# Fitting a nanobody to a YlxR domain

The site on this YlxR domain-containing protein from Actinomycetota poses a problem of mixed chemistry. Glutamates and arginines, which prefer water or an opposite charge, lie close to leucines and prolines, which prefer to be covered. A binder has to accommodate both kinds of surface.

Target sequence: MPIRTCVGCRERLEQAELVRIRATPDGLARGQGPGRGAYVCPDRVCLDAAIARKAIGRALRTAADADDLARLHSLWPLQPDARARQQK

Starting nanobody: QVQLQESGGGLVQPGGSLRLSCAASGFTFSDYIMSWVRQAPGEGREWVSSITRNGRRTYYADSVKGRFTIARDNVKNTLYLLMDSLKSDDTAVYYCARHKAIEEEPDSWGQGTQVTVSS

Modelled complex:
């Protein structure tokens, strides 16, 4: 049962209780997939903190585009995301 | 066999309250993260609220925060949604769903209970 650190609030939680952000060719998306993950509590406050600290791009070792962050924010934490469902 | 059965829906006036229940059977209820998801006519599913396995953490969509309360009773194997200050926009079928992990698609759903908020 892996423990991850929320990059927003810095709490250590079971991975099952966190939302994963990853980089895809189409931008940032929630969910499983290849590559690095940034883990954030399913709370908008934690996403806001992670954005303010620039922690998402740092965790993913990639640029976190402002439009991608706005999209993640609008759907946070668990609203359906058609982009995430189309990943294979 | 896993079963999730929602109840407590109905017709209510704006500003009213309802309590939804979801009775779980056929699995170890306390091993699962639980969610409420709703679907209004002609719209996609909207996540409403989630609660961790031990109930210590709860999460809400912005549209319901401050008005709805999710709770669970791991002795009675029941999930609840307490809805206050209901608005017409809350009209939907409400589904109980279970997850092994919060980010993953639910692996089981109930059949839903209708909530209608109208004057």

Numbering runs sequentially along each chain, without an antibody scheme. All structures and effects on binding here are computed estimates, untested by experiment.

Initially, the binder's CDR2 meets target Glu11, Glu14, Glu17 and Pro42, its CDR3 follows the target from Ala16 to Arg20, and its framework reaches target Arg44 and Pro77 through Gln79. Each mutant is made from, and compared with, the incumbent, meaning the best design so far.

## CDR3 and the neighboring CDR2

If the E103W mutant were made, would it lose grip on the target?

No, its predicted grip tightens, and it becomes the incumbent. In CDR3, Glu103 hydrogen-bonds to target Gln32 and the backbone of Arg20. Tryptophan bonds instead to the target backbone at Gln15 and Leu18 and lies across Val19, Arg20, Gly31 and Gln32. The broader coverage may help, as may the new bonding geometry.

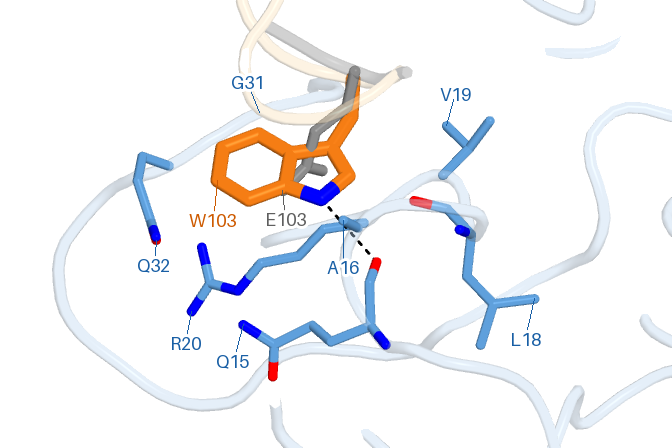
E103W, with the old side chain gray, the new one orange, and target residues including Gln15, Leu18, Arg20 and Gln32 blue. Throughout, dashed lines are the polar contacts of just the one model drawn; only those that persist from model to model count as bonds in the text.

Does T52V together with R53A weaken or strengthen binding?

Neither: predicted binding is about steady, and the incumbent stays. In CDR2, valine rests against target Glu17 much as threonine does, while alanine gives up Arg53's salt bridge to target Glu14. This pair alone cannot show whether both changes are neutral or one offsets the other.

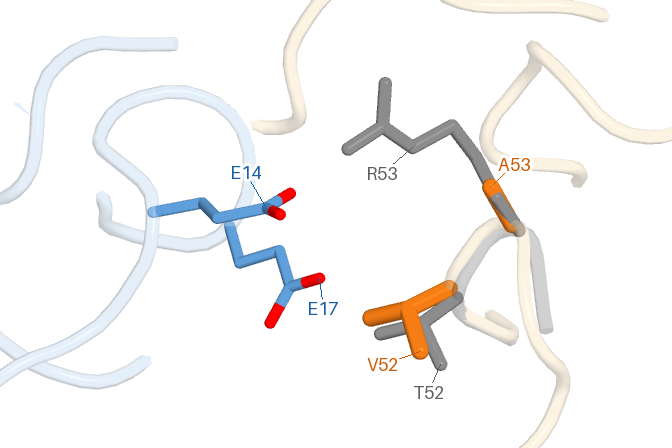
T52V and R53A beside target Glu14 and Glu17.

What is the best estimate for R53A alone: does it strengthen, weaken or preserve binding?

It roughly preserves it, by this estimate, and is not kept. The salt bridge to target Glu14 again disappears with nothing in its place. It seems to contribute little, perhaps because water satisfies these charges almost as well as they satisfy each other.

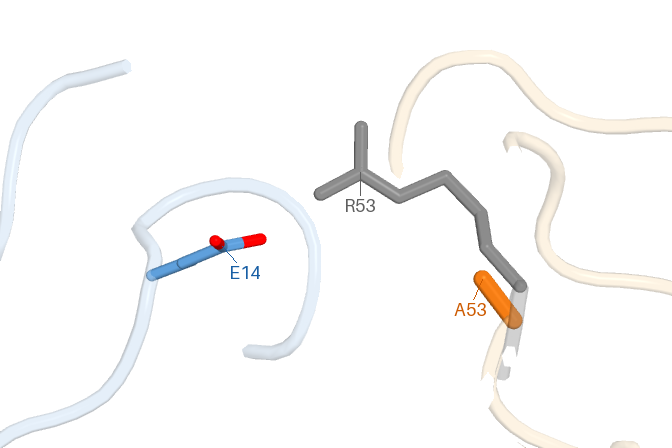
R53A beside target Glu14.

What would you expect Y59P with I102V to do to binding strength, if anything?

The expected result is weaker binding, so neither is kept. Binder position 59 leaves target Pro42 and Asp43 for Pro77. In CDR3, Ile102 shares a backbone hydrogen bond with target Ala16 and nestles among Glu17, Leu18, Pro42 and Leu78, whereas valine meets only Gln32. Neighboring contacts rearrange too, suggesting that both loops sit differently, though neither change can be singled out.

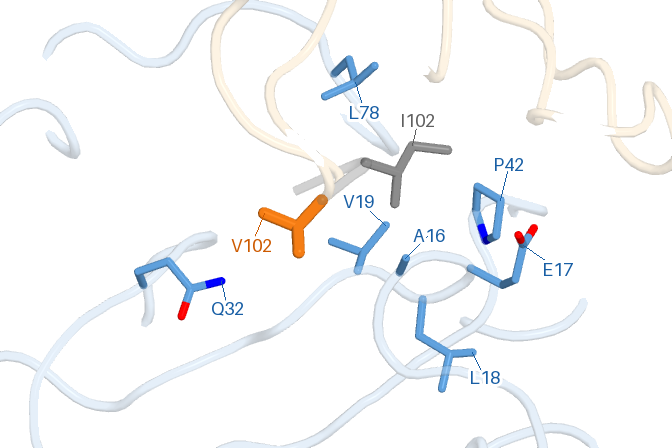
I102V among target Ala16, Leu18, Gln32, Pro42 and Leu78.

How does H99S with W103D change affinity for the target?

It raises the predicted affinity, and both CDR3 changes enter the incumbent. Neither histidine nor serine at 99 holds a lasting target contact. Aspartate at 103 gives up much of tryptophan's coverage, still touching target Val19 and bonding to the backbone of Arg20. These contacts do not explain the gain, and either change could be responsible, but a large ring at 103 is evidently dispensable.

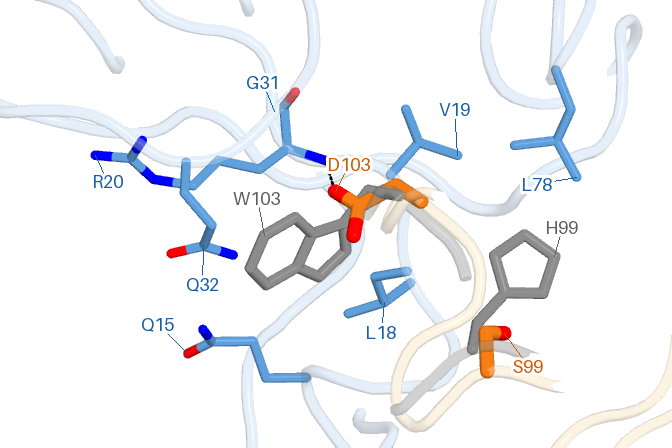
W103D and H99S, with target Leu18, Val19, Arg20 and Gln32.

## Around target Ala16, Glu17 and Pro42

Would the Y59L mutant lose grip on the target?

Yes, its modeled grip loosens, so tyrosine stays. Leucine still touches target Pro42, but the binder's Arg57 loses its salt bridge to target Glu11 and its contact with Leu13. The tyrosine may help position its CDR2 neighbor as well as covering the proline.

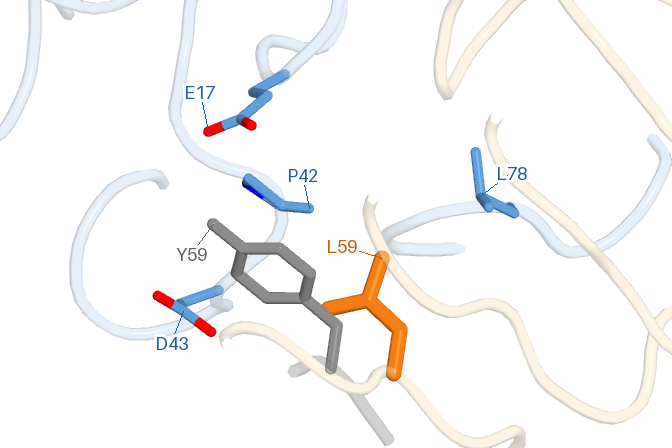
Y59L near target Glu17, Pro42, Asp43 and Leu78.

Does I33V weaken or strengthen binding?

It weakens predicted binding and is dropped. Ile33 in CDR1 leans on target Ala16, and valine, a carbon shorter, no longer reaches it reliably. The binder's Ile102 picks up contact with that alanine, apparently without making up the loss.

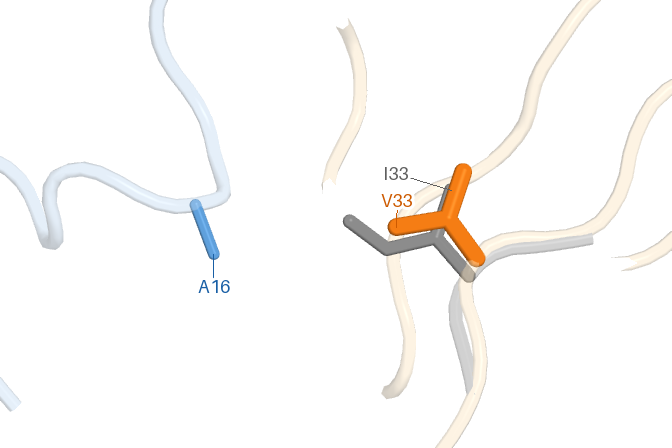
I33V beside target Ala16.

By your best estimate, does T52V alone strengthen, weaken or preserve binding?

It strengthens it, by this estimate, and Val52 joins the incumbent. Both side chains rest on target Glu17, so no new partner explains the gain. Replacing threonine's hydroxyl with a methyl keeps the shape and may make burial less costly. The earlier neutral result came with R53A and a different CDR3, so the benefit may depend on context.

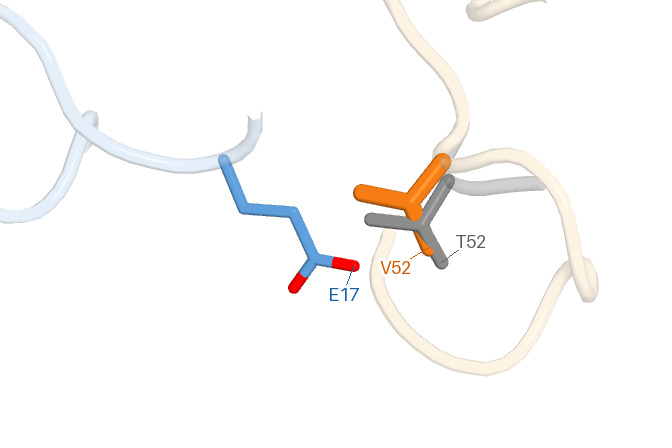
T52V beside target Glu17.

What should we expect I102W to do to the strength of binding?

It is expected to weaken it greatly, and isoleucine stays. Tryptophan keeps the backbone bond to target Ala16 and extends to Val19, Pro77 and Leu78. However, binder Val52 loses target Glu17, and binder Asp103 loses target Val19 and Arg20. The ring seems to win its extra surface by displacing its neighbors.

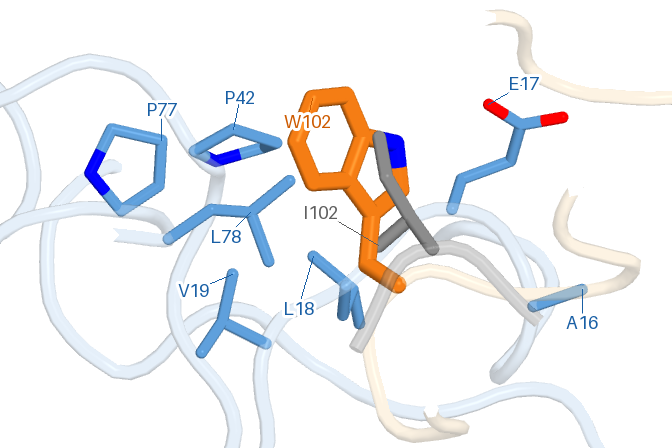
I102W among target Ala16, Val19, Pro42, Pro77 and Leu78.

How does V52K change affinity?

It sharply lowers the computed affinity and is discarded. Lysine might look like a natural partner for target Glu17, which valine touches, but this mutant cannot be placed reliably on the target. A long, charged chain may not fit here, although no dependable contacts are available to support that reading.

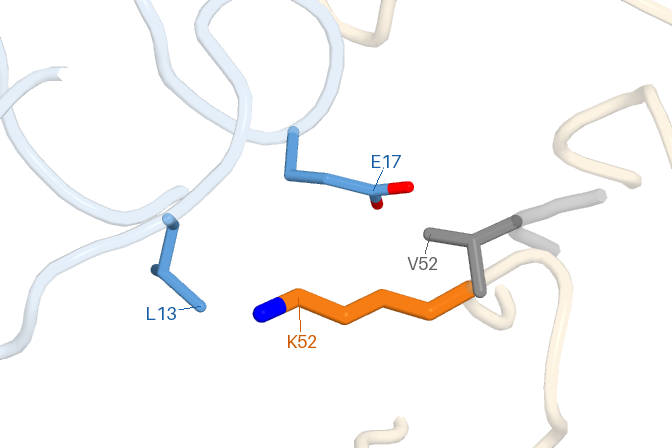
V52K with target Leu13 and Glu17.

## CDR2 and the target's acidic stretch

If R53K and Y59M were made together, would the nanobody lose grip?

Yes, its grip is predicted to loosen, and the incumbent stands. Lysine preserves the salt bridge to target Glu14, and methionine keeps target Pro42 while adding Pro77. In the framework, the backbone hydrogen bond with target Gln79 passes from Trp47 to Asp62. Since position 53 tolerates alanine, losing the tyrosine is the likelier cause, but this mutant does not isolate it.

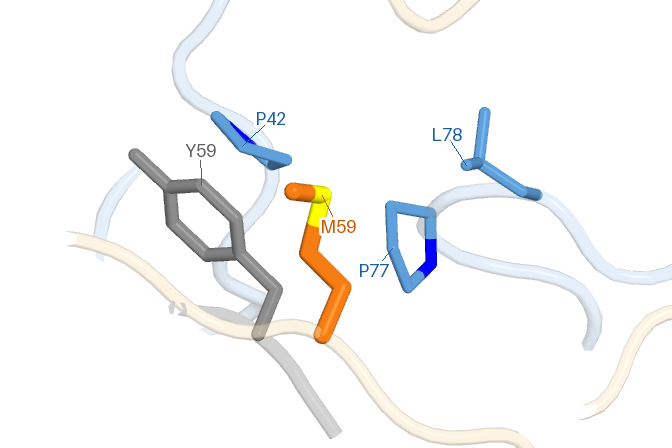
Y59M near target Pro42, Pro77 and Leu78.

Does V52H weaken or strengthen binding?

It weakens it in the model, so valine remains. Histidine touches target Glu17 just as valine does, leaving the contacts uninformative. A larger, more polar ring plausibly suits this spot less well than a compact hydrocarbon.

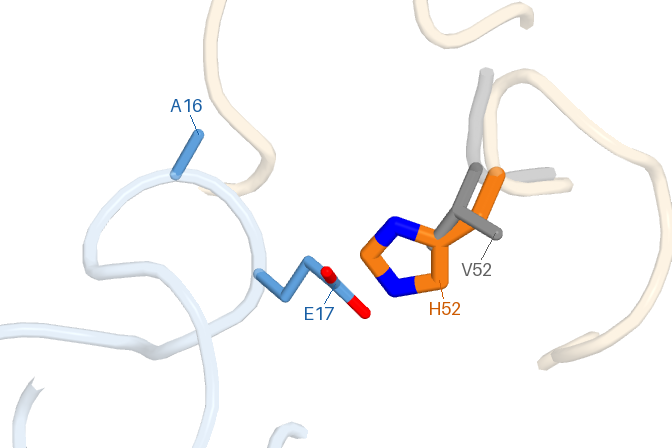
V52H beside target Ala16 and Glu17.

Would you estimate that R53A with R57W strengthens, weakens or preserves binding?

It weakens it severely, by this estimate, and neither change is kept. Alanine drops the bridge to target Glu14. Arg57, which in the incumbent pairs with target Glu11 and Glu17, gives way to a ring resting on target Leu13. R53A alone is about neutral in an earlier design, which points toward position 57 as the main cost.

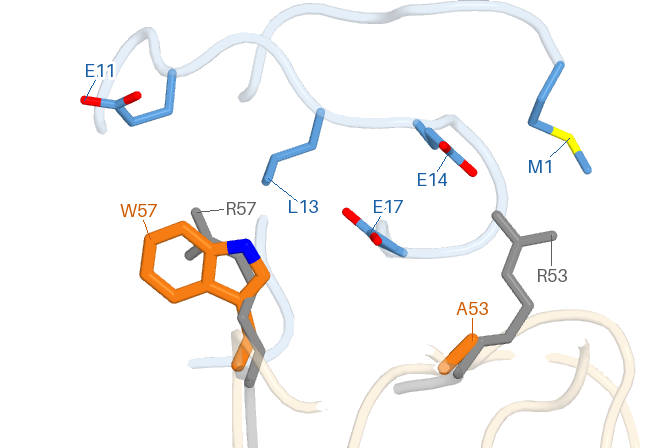
R57W and R53A with target Glu11, Leu13, Glu14 and Glu17.

What would you expect from R57F combined with K100W?

Much weaker binding is predicted, and the incumbent holds. Phenylalanine likewise trades the salt bridges with target Glu11 and Glu17 for contact with Leu13. In CDR3, Lys100 only grazes target Ala16, and tryptophan merely brushes Ala16 and Met1. K100W may contribute, but the shared pattern suggests that an aromatic ring cannot replace the positive charge at 57.

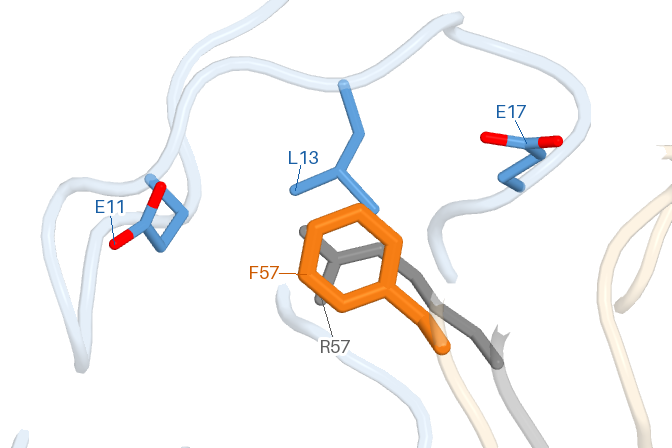
R57F with target Glu11, Leu13 and Glu17.

## The center of the site and the adjoining framework

How does V52S with I102V change affinity?

It lowers the predicted affinity by a wide margin, and both changes are dropped. Serine scarcely reaches target Glu17. Valine at 102 retains the backbone bond to target Ala16 and contact with Glu17 and Leu18, but loses Pro42. Each change removes nonpolar bulk, probably leaving the interface underfilled, though their shares are unknown.

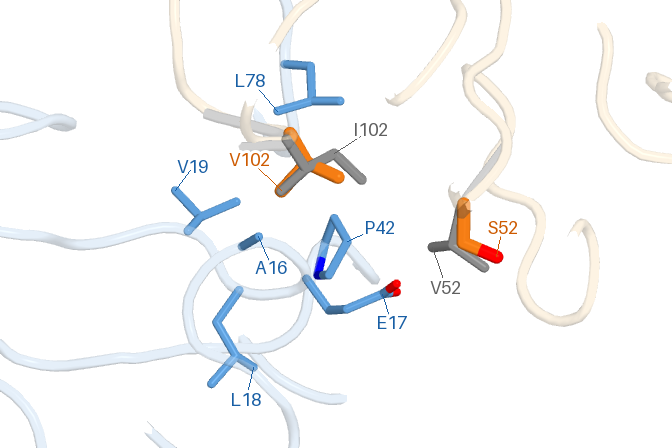
I102V and V52S among target Ala16, Glu17, Leu18 and Pro42.

Would an I33L mutant lose grip on the target?

No, its computed grip stays about the same, and the incumbent keeps isoleucine. Leucine makes only glancing contact with target Ala16, yet avoids the penalty seen with valine. Retaining isoleucine's nonpolar volume may matter more than its exact branching.

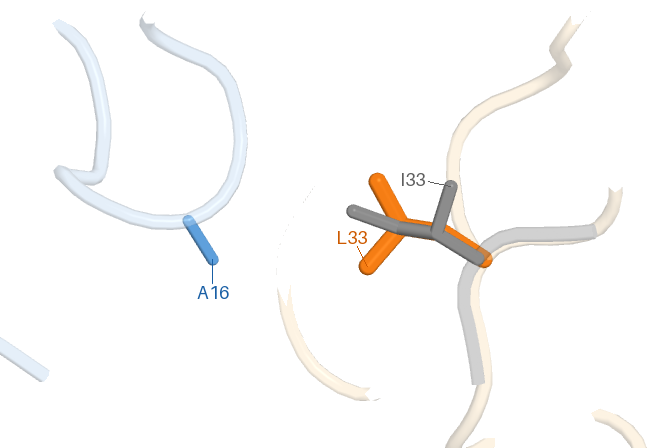
I33L beside target Ala16.

Does Y59W with I102W weaken or strengthen binding?

It greatly weakens modeled binding and is set aside. Trp59 keeps contact with target Pro42 and adds a hydrogen bond to its backbone. Trp102 holds target Ala16 and Pro42 but exchanges Glu17 and Leu18 for Val19, Pro77 and Gln79. The nanobody shifts, and its Trp47 loses target Gln79. Crowding is plausible, and since I102W alone is already very costly, the effect of Y59W remains unclear.

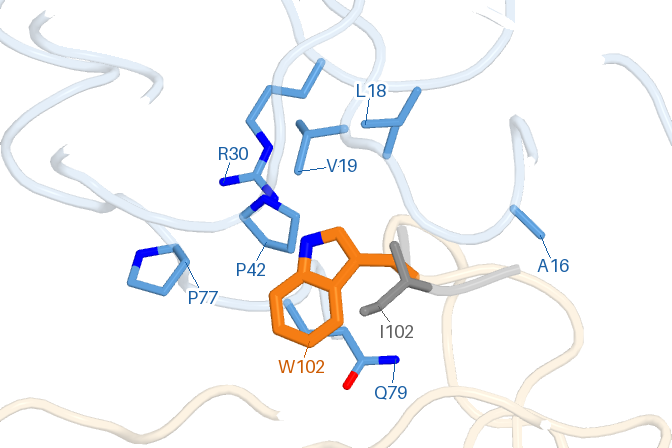
I102W among target Ala16, Val19, Pro42, Pro77 and Gln79.

What is your estimate for S50D: stronger, weaker or preserved binding?

Far weaker, by this estimate, so serine stays. Ser50 in CDR2 just skims target Leu78, and aspartate finds no stable partner. The binder repositions, losing the backbone bond from its Trp47 to target Gln79 and the contact from its Ile102 to target Leu18, while its Asp103 gains a salt bridge to target Arg30. An unpaired charge near a nonpolar surface may drive the disruption.

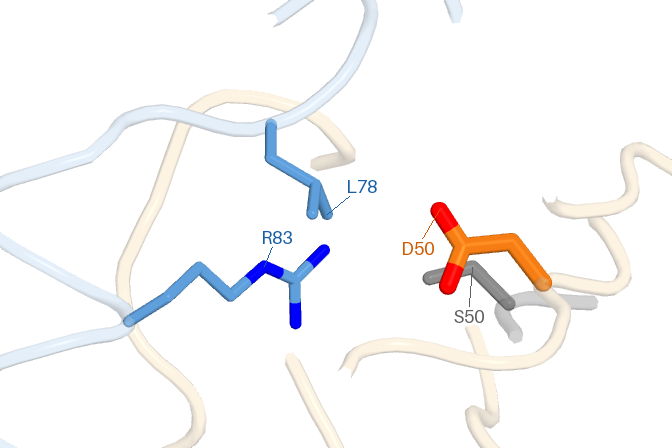
S50D with target Leu78 and Arg83.

What would I33Y be expected to do to binding, if anything?

It is predicted to weaken it and is not adopted. Tyrosine keeps target Ala16 and adds Glu17. Meanwhile, binder Asp103 leaves the backbone of target Arg20 for Arg30 and Leu78. The larger CDR1 side chain may nudge CDR3 out of its preferred position.

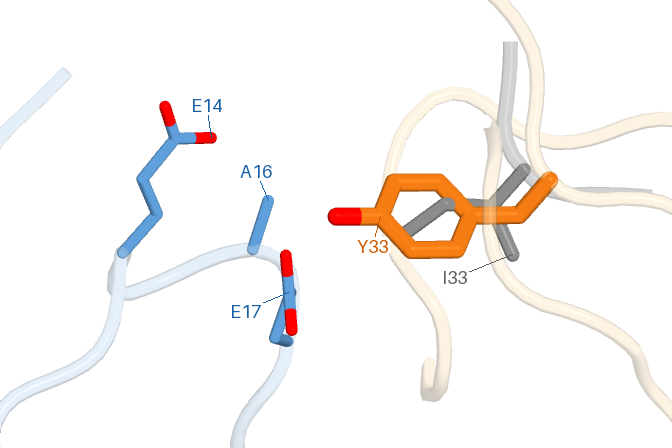
I33Y beside target Glu14, Ala16 and Glu17.

## The interface as a whole

The best design carries T52V, H99S and E103D, the last reached by way of tryptophan. It is predicted to bind far better than the starting nanobody, and its interface is modeled with confidence.

Final nanobody: QVQLQESGGGLVQPGGSLRLSCAASGFTFSDYIMSWVRQAPGEGREWVSSIVRNGRRTYYADSVKGRFTIARDNVKNTLYLLMDSLKSDDTAVYYCARSKAIDEEPDSWGQGTQVTVSS

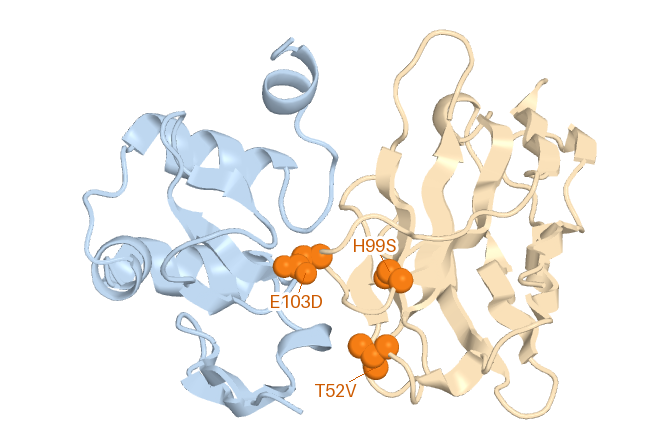
The final complex, with the target pale blue, the binder pale orange, and side chains that differ from the start as orange spheres.

What does this target want from a binder?

The predictions favor closely sized nonpolar side chains around target Ala16, Glu17 and Leu18: isoleucine at binder position 102, valine at 52, and isoleucine or leucine at 33. They also favor Tyr59 against target Pro42 and Arg57 paired with target Glu11 and Glu17, although the evidence for that arginine comes from double changes.

The binder's Arg53 appears dispensable, and position 103 accepts quite different side chains, each of which hydrogen-bonds to the target backbone. Aspartate there is supported only together with Ser99. In the final model, binder Trp47 covers target Pro77 through Gln79, while binder Asp62 and Glu105 pair with target Arg44 and Arg85, respectively, but no mutant changes these positions.

The predictions argue against rings at 33, 52 and 102, against trimming those side chains, against lysine at 52 or aspartate at 50, and against exchanging the charge at 57 for an aromatic. They favor side chains that fit while leaving their neighbors' contacts intact, even when a larger one would touch more of the target.